Substitutions in a minibinder against a HEPN domain-containing protein

The target was a HEPN domain-containing protein from Synechococcales.

Target sequence: MRPIATACCSMANPEATRLLRIARRDLKMARRLLDPDVEEPSWGWAAQQCLEKTLKAWLHSRGVQPPATHDIARLLLLLQKAGVDITELKPLRAFSTFAVQCRYDDDPGELGLDRAAWCNRAEALIEQVEIQIV

Starting binder sequence: MSIYRELNKEVMEIAQMNISSEEKDKLLLEAFIKYGKKATPEQRKIILEAMYSVFFDVDKEELKKIFERRVK

Folding the sequences together gives this model.
Amino acid sequence: MRPIATACCSMANPEATRLLRIARRDLKMARRLLDPDVEEPSWGWAAQQCLEKTLKAWLHSRGVQPPATHDIARLLLLLQKAGVDITELKPLRAFSTFAVQCRYDDDPGELGLDRAAWCNRAEALIEQVEIQIV
Amino acid sequence: MSIYRELNKEVMEIAQMNISSEEKDKLLLEAFIKYGKKATPEQRKIILEAMYSVFFDVDKEELKKIFERRVK
């Protein structure tokens, strides 16, 4: 009898694969928003969308149904509980303060972020997750 | 620039540093304390909420005790 795991693994990864494809589209948008004439919250939204989908893809690949949350920190906690070493992912927790600031600051203007460096980190994360879902 | 924007800028910059996770945690904690000291009591509540998110793997009651002791 052939192991069911081969067919189940193929079926288990369709959502992760789809989310990573969308995350790469979000990354493309974030890279187009490196233009200094674009306000930082618009860039931050695209970057956060990319990161959320990438982390959710990782949760799917671990057999965890991701919640309908935009909270990067909660997604990281869920990955940690699923046995992922999140040490190198912890910098992404900074997007949680970005979301909290936008909620409580009535004019969330520019922070002067190194947007390109964050985009490069997002791409590295996508590549890392792509390897894990083969 | 608002206190929240200054805090977020510092948090995002620390997160990108090429240093150990433990050293980042130390710098982040000191940043939250620094801005907590500058904040009004109402702003301190909001800053503490952000601190809970950043230190998502630390007990909230423990974080609150540290923050309140240090910012007074």
């Amino acid at each position: 009898m052939r192991p069911i795991a081969t067919a189940c693994c193929s079926m288990a990864n369709p959502e992760a694969t789809r989310l990573l494809r969308i995350a790469r589209r979000d990354l493309k948008m974030a890279r187009r928003l490196l233009d200094p004439d674009v306000e930082e919250p618009s860039w931050g939204w695209a970057a956060q969308q990319c990161l959320e989908k990438t982390l959710k893809a990782w949760l799917h690949s671990r057999g965890v149904q991701p919640p309908a949350t935009h909270d990067i920190a909660r997604l990281l906690l869920l990955l940690q509980k699923a046995g992922v070493d999140i040490t190198e992912l912890k910098p992404l927790r900074a997007f949680s303060t970005f979301a909290v600031q936008c909620r409580y600051d009535d004019d969330p203007g520019e922070l002067g972020l190194d947007r390109a460096a964050w985009c490069n980190r997002a791409e590295a994360l996508i590549e890392q997750v792509e390897i894990q879902i083969v | 620039m608002s206190i929240y924007r200054e805090l977020n800028k510092e948090v995002m910059e620390i997160a990108q540093m090429n240093i150990s996770s433990e050293e980042k945690d130390k710098l982040l904690l000191e940043a939250f304390i620094k801005y907590g000291k500058k904040a009004t009591p109402e702003q301190r509540k909001i800053i503490l909420e952000a601190m809970y998110s950043v230190f998502f793997d630390v007990d909230k009651e423990e974080l609150k005790k540290i923050f309140e002791r240090r910012v007074k």

Every structure described here, and every gain, loss or lack of change in binding, was computed rather than measured.

The first variant carried E49F, in the binder's third helix, where the glutamate had no consistent contact with the target. The predicted effect on affinity was negligible. The phenylalanine found no steady partner either, so it probably buried little extra surface, and the starting design remained the parent sequence.

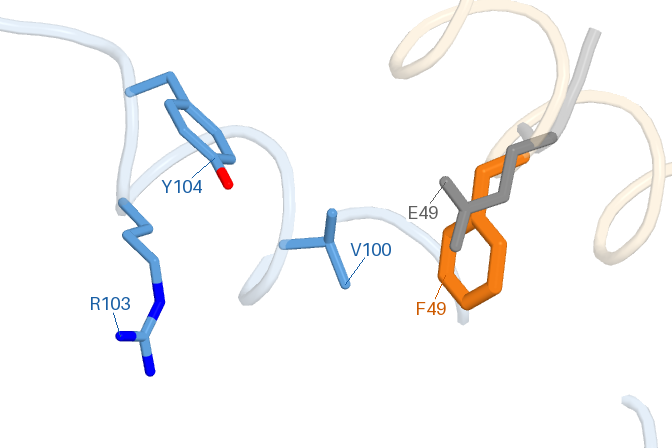
E49F, with the old side chain in gray, the new one in orange, and target V100, R103 and Y104 in blue. Each close-up shows one of several predicted models, with close polar atoms joined by dashes; some don't hold up in repeat predictions, and the text doesn't count them.

R5L replaced a helix 1 arginine that lay against target Q101, G109 and L111 and held D107 through a salt bridge and a backbone hydrogen bond. What it produced in the model was essentially unaltered binding, and it was not kept. Leucine preserved the packing without the polar links, suggesting that those links contributed little net energy.

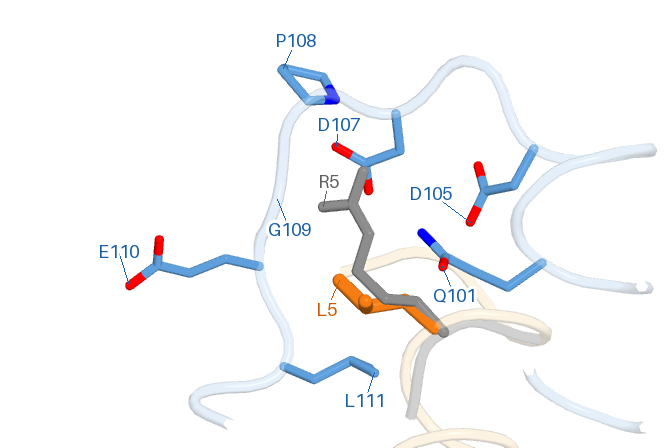
R5L beside target Q101, D107, G109 and L111.

The binder was next altered by Q16E, at a helix 1 glutamine that packed against target W118 and hydrogen-bonded to it. Its predicted grip stayed as it was, as did the parent sequence. Glutamate, nearly identical in shape, made both contacts, although binder K9 lost its hydrogen bond to the target L111 backbone and binder A15 lost contact with target P91.

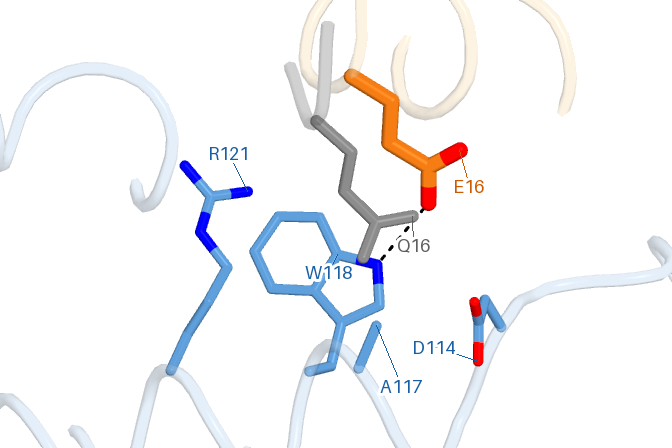
Q16E with target D114, W118 and R121.

M12W and A15W were introduced together in helix 1, where the methionine sat among target A94, F95, L113 and W118 and the alanine rested on target P91 and W118. The pair rendered the binder less potent in the prediction and was dropped. The variant could not be placed reliably on the target. Two indoles a turn apart may have been too bulky, but this result alone could not apportion blame.

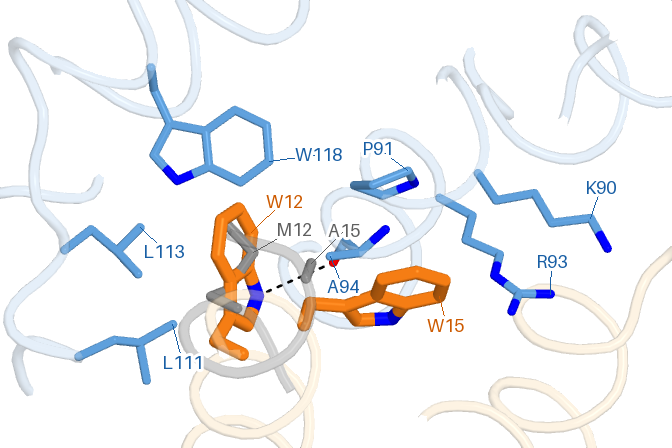
M12W and A15W with target P91, A94, L113 and W118.

D57S removed a binder loop aspartate that formed a salt bridge with target K90. No appreciable effect on affinity was predicted, and the aspartate was retained. Serine only grazed target Q80, while binder L7 picked up a contact with target T97. The salt bridge appeared dispensable, as ion pairs exposed to water often are.

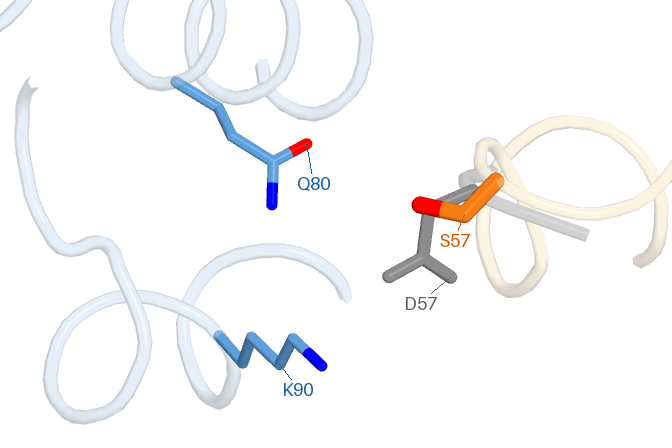
D57S near target Q80 and K90.

A15W was then tried alone, at the alanine facing target P91 and W118. It produced weaker predicted binding, with no dependable model of the complex, and was discarded. The space that accommodated a methyl group probably could not take an indole. This substitution could therefore have accounted for the earlier double variant's loss, leaving the effect of M12W unknown.

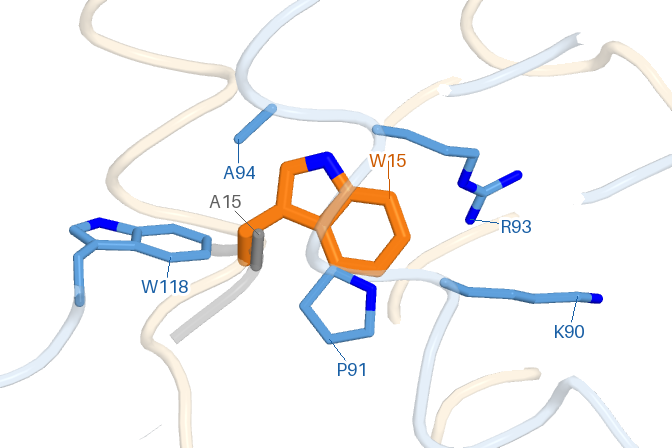
A15W with target P91, A94 and W118.

Y4L and D25K altered two helices at once, replacing the helix 1 tyrosine that leaned on target Y104 and the helix 2 aspartate paired with target R93. The modelled grip loosened greatly, and neither was kept. No trustworthy bound arrangement emerged. A lysine facing that arginine could be repelled, and leucine would give up an aromatic contact, but the two effects were not separated.

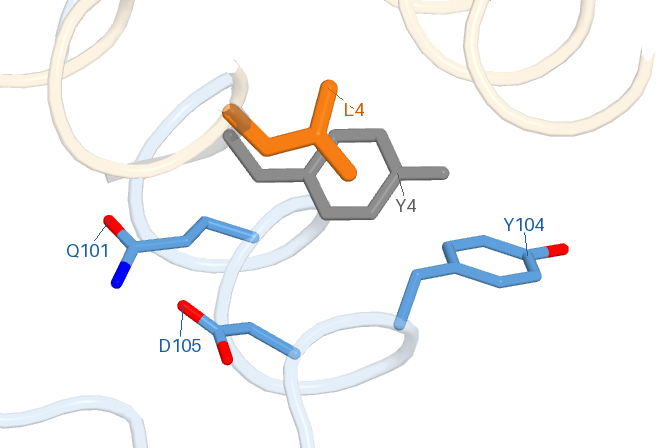
Y4L, from the double variant superimposed on the parent's pose, with target Q101, Y104 and D105.

S53K lengthened a helix 3 residue that only brushed target A73 and S96. It rendered the binder more potent by prediction, and this variant became the parent sequence. The lysine packed against target D71 and S96. Its reach probably closed a gap that serine could not span, and a positive charge should suit the neighborhood of an aspartate, although this model showed no salt bridge between them.

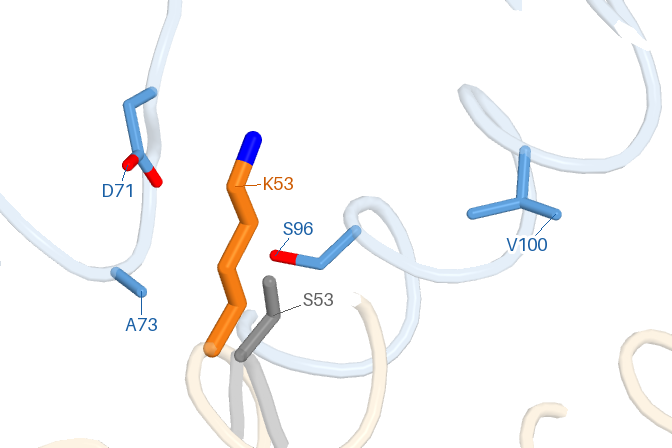
S53K with target D71, A73, S96 and V100.

The next variant combined N8S and F32D. Binder N8, in helix 1, hydrogen-bonded to target T97, Q101 and the F98 backbone and also touched L111, while binder F32, in helix 2, lay against target T97. The computed effect on affinity was severely detrimental, and the pair was rejected. With the binder's position uncertain, the cause could only be inferred: serine may have been too short for the hydrogen-bond network, aspartate may have put a charge into nonpolar packing, or both.

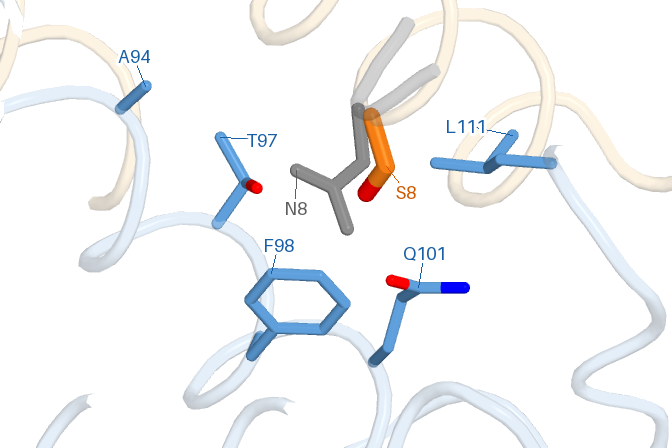
The N8S site of the double variant, with target T97, F98, Q101 and L111.

A15Y put a different aromatic ring at the alanine next to target P91 and W118. The result was weaker predicted binding, and alanine stayed. As with tryptophan, the complex had no well-defined arrangement, supporting the idea that helix 1 ran too close to the target here to admit a large ring.

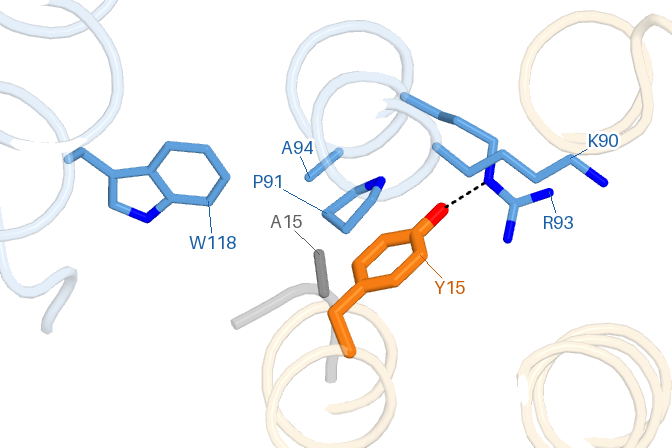
A15Y with target P91, A94 and W118.

Helix 3 was altered by I46L and A50Y, where the isoleucine contacted target Y104 and the alanine lightly touched target T97 and V100. The predicted grip slackened, and the parent sequence stood. The variant could not be docked convincingly. Tyrosine might have crowded the interface, though a cost from leucine's different branching could not be excluded.

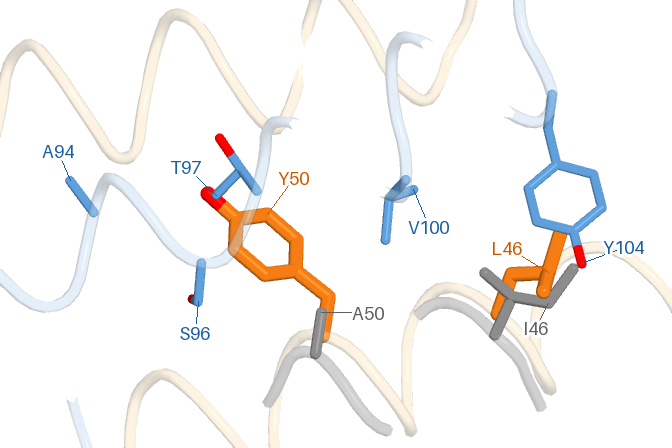
I46L and A50Y with target T97, V100 and Y104.

R5H returned to the arginine that bonded to target D107 and packed along Q101, G109 and L111. It left the binder neither more nor less potent in the calculation and was not adopted. Histidine settled against target G109 and E110, hydrogen-bonding to the latter's backbone. Binder K53 gained a salt bridge to target D71, while binder Y4 and N8 lost contact with target V100 and F98, respectively, so gains and losses may have cancelled.

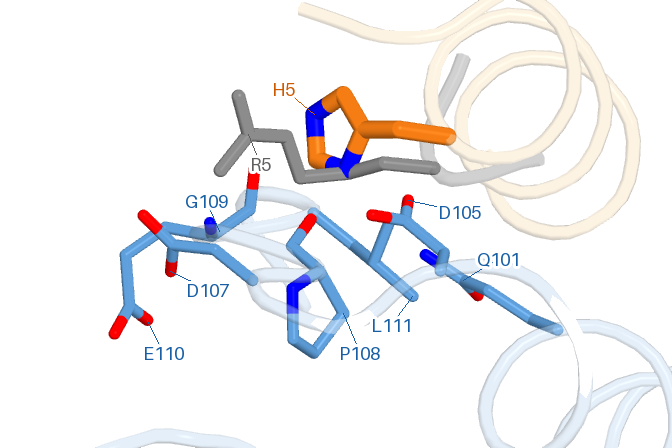
R5H beside target D107, G109, E110 and L111.

Y4R exchanged the tyrosine resting on target V100 and Y104 for a flexible, charged side chain. The expected effect on affinity was detrimental, so tyrosine was retained. Arginine made only glancing contact with target Q101, Y104 and D105. Hydrogen bonds also disappeared between binder S2 and target D105, and between binder N8 and target T97 and F98, suggesting that the ring had helped seat the start of helix 1.

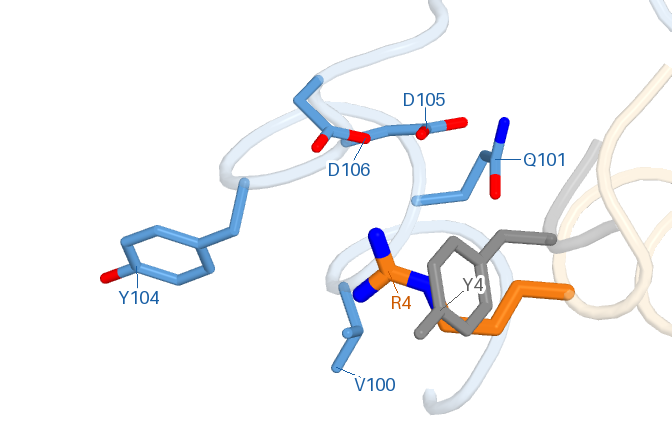
Y4R with target V100, Q101, Y104 and D105.

R5W placed an indole where arginine had engaged target Q101, D107, G109 and L111. What came of it was weaker modelled binding, and it was set aside. Tryptophan nevertheless packed along target G109, E110 and L111 and hydrogen-bonded to the backbone of the first two, while binder M1 reached target G109 and binder K53 paired with target D71. The contacts did not clearly explain the loss, although binder Y4 parted from target V100 and binder M12 from target W118, hinting that the bulky ring had shifted the helix.

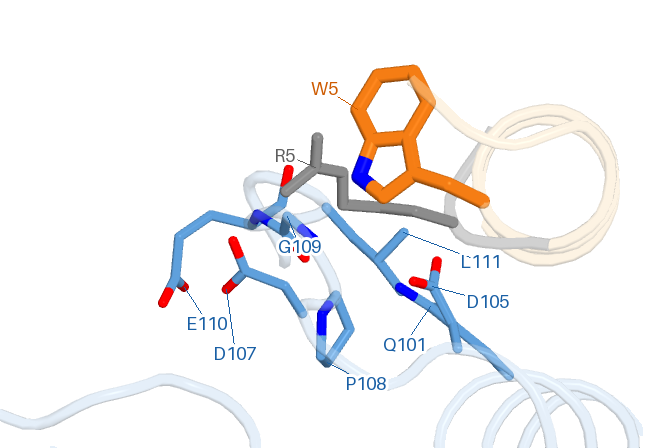
R5W beside target D107, G109, E110 and L111.

The binder was then altered by M12F, at the methionine surrounded by target A94, F95, L113 and W118. Its predicted grip tightened greatly, and M12F joined S53K in the parent sequence. Phenylalanine kept those neighbors and also reached target F98 and L111. A rigid ring probably filled this aromatic, hydrophobic pocket more completely than a flexible methionine. Elsewhere, binder D25 and K53 gained salt bridges to target K90 and D71, respectively, while binder Y4, N8 and V11 gave up some contact.

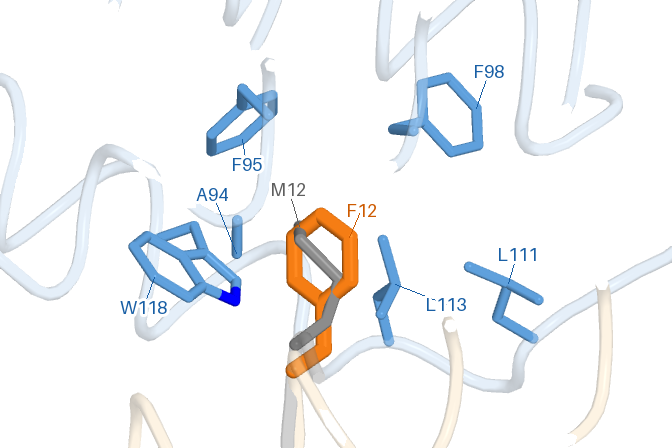
M12F among target A94, F95, F98, L111, L113 and W118.

V54N replaced a helix 3 valine that touched target R93 and hydrogen-bonded to it through the binder's backbone. Predicted binding potency was about the same, and valine stayed. Asparagine preserved both interactions and added a hydrogen bond to target T97, but binder N8 lost its own bond to that threonine. Despite some added packing elsewhere, the change seemed largely to trade one partner for another.

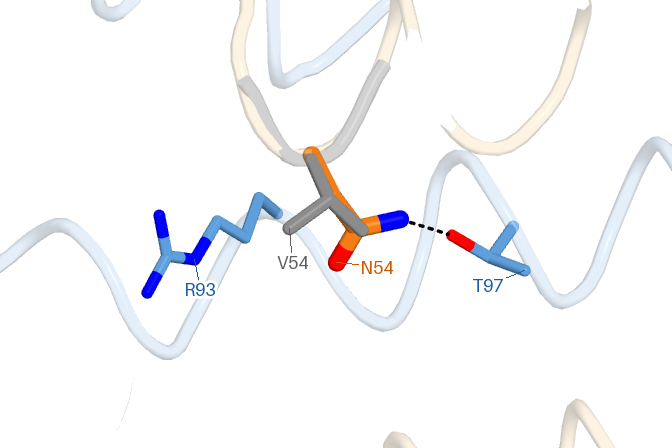
V54N with target R93 and T97.

F56W enlarged the binder loop phenylalanine nestled among target A73, L76, L77, I86 and R93. The predicted effect on affinity was strongly detrimental, and the substitution was rejected. Tryptophan touched all the same residues plus target K90, yet the salt bridges from binder D25 to target K90 and binder K53 to target D71 were lost, as was the contact of binder A15 with target W118. The larger ring may have fitted the pocket poorly and disturbed the seating of the whole binder.

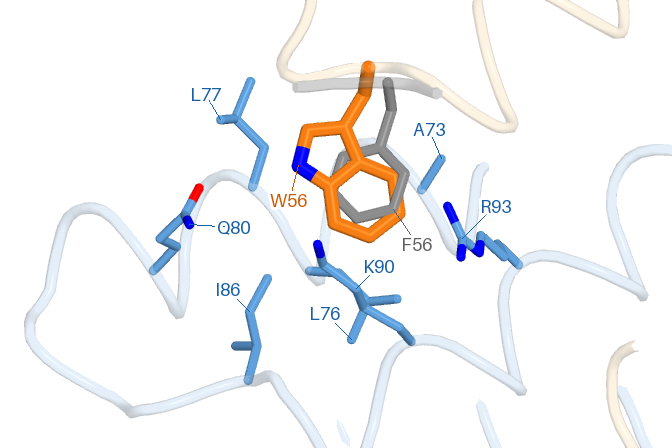
F56W among target A73, L76, L77, I86, K90 and R93.

R5Q and Q16E were made together. In the current parent sequence, the arginine only packed against target G109 and L111, and the glutamine only against target W118. The pair produced tighter predicted binding, and both were kept. Binder Q5 hydrogen-bonded to the target D107 backbone and rested on P108, while binder E16 kept its packing and added hydrogen bonds to target W118 and the D114 backbone. These bonds plausibly secured both ends of helix 1. Q16E alone had been neutral in an earlier background and R5Q was never tried alone, so neither could be given sole credit.

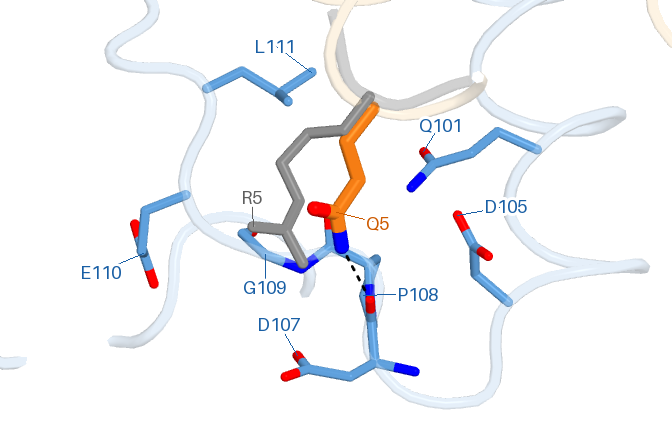
The R5Q site of the double variant, with target D107, P108, G109 and L111.

The best design thus carried R5Q, M12F, Q16E and S53K. It was predicted to bind far better than the starting design, through a confidently modelled interface.

Final binder sequence: MSIYQELNKEVFEIAEMNISSEEKDKLLLEAFIKYGKKATPEQRKIILEAMYKVFFDVDKEELKKIFERRVK

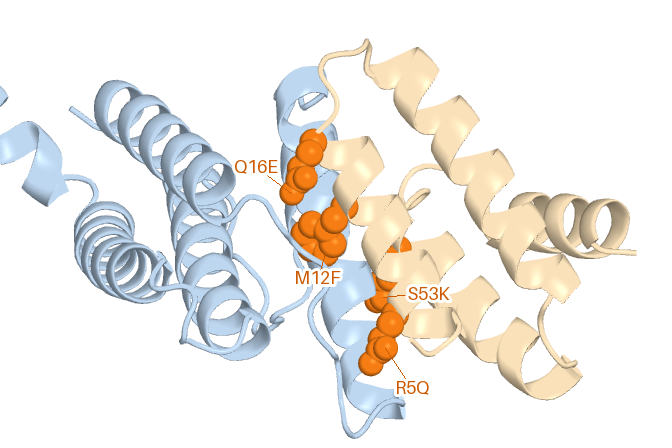
The final complex, with the target in pale blue, the binder in pale orange, and the side chains changed by R5Q, M12F, Q16E and S53K as orange spheres.

Taken together, the predictions favored a binder with two phenylalanine anchors: F12 in the target pocket lined by A94, F95, F98, L113 and W118, and F56 in the one lined by A73, L76, L77, I86 and R93. Around these they favored an aromatic residue at binder position 4, a small one at 15, and a long, positive one at 53, near target D71. Binder Q5 and E16 were favored as a pair, both hydrogen-bonding to target backbone, although position 5 also tolerated leucine and histidine. Binder N8, bonded to target T97 and Q101, and binder D25, paired with target K90 and R93, looked worth preserving, as did binder F32, I46 and A50, though the evidence for all of these came from double substitutions. Binder positions 49, 54 and 57 were indifferent to the changes tried. The main thing the predictions argued against was excess bulk: tryptophan at binder position 5, 15 or 56, or tyrosine at 15, weakened computed binding, even where the larger ring reached new target residues.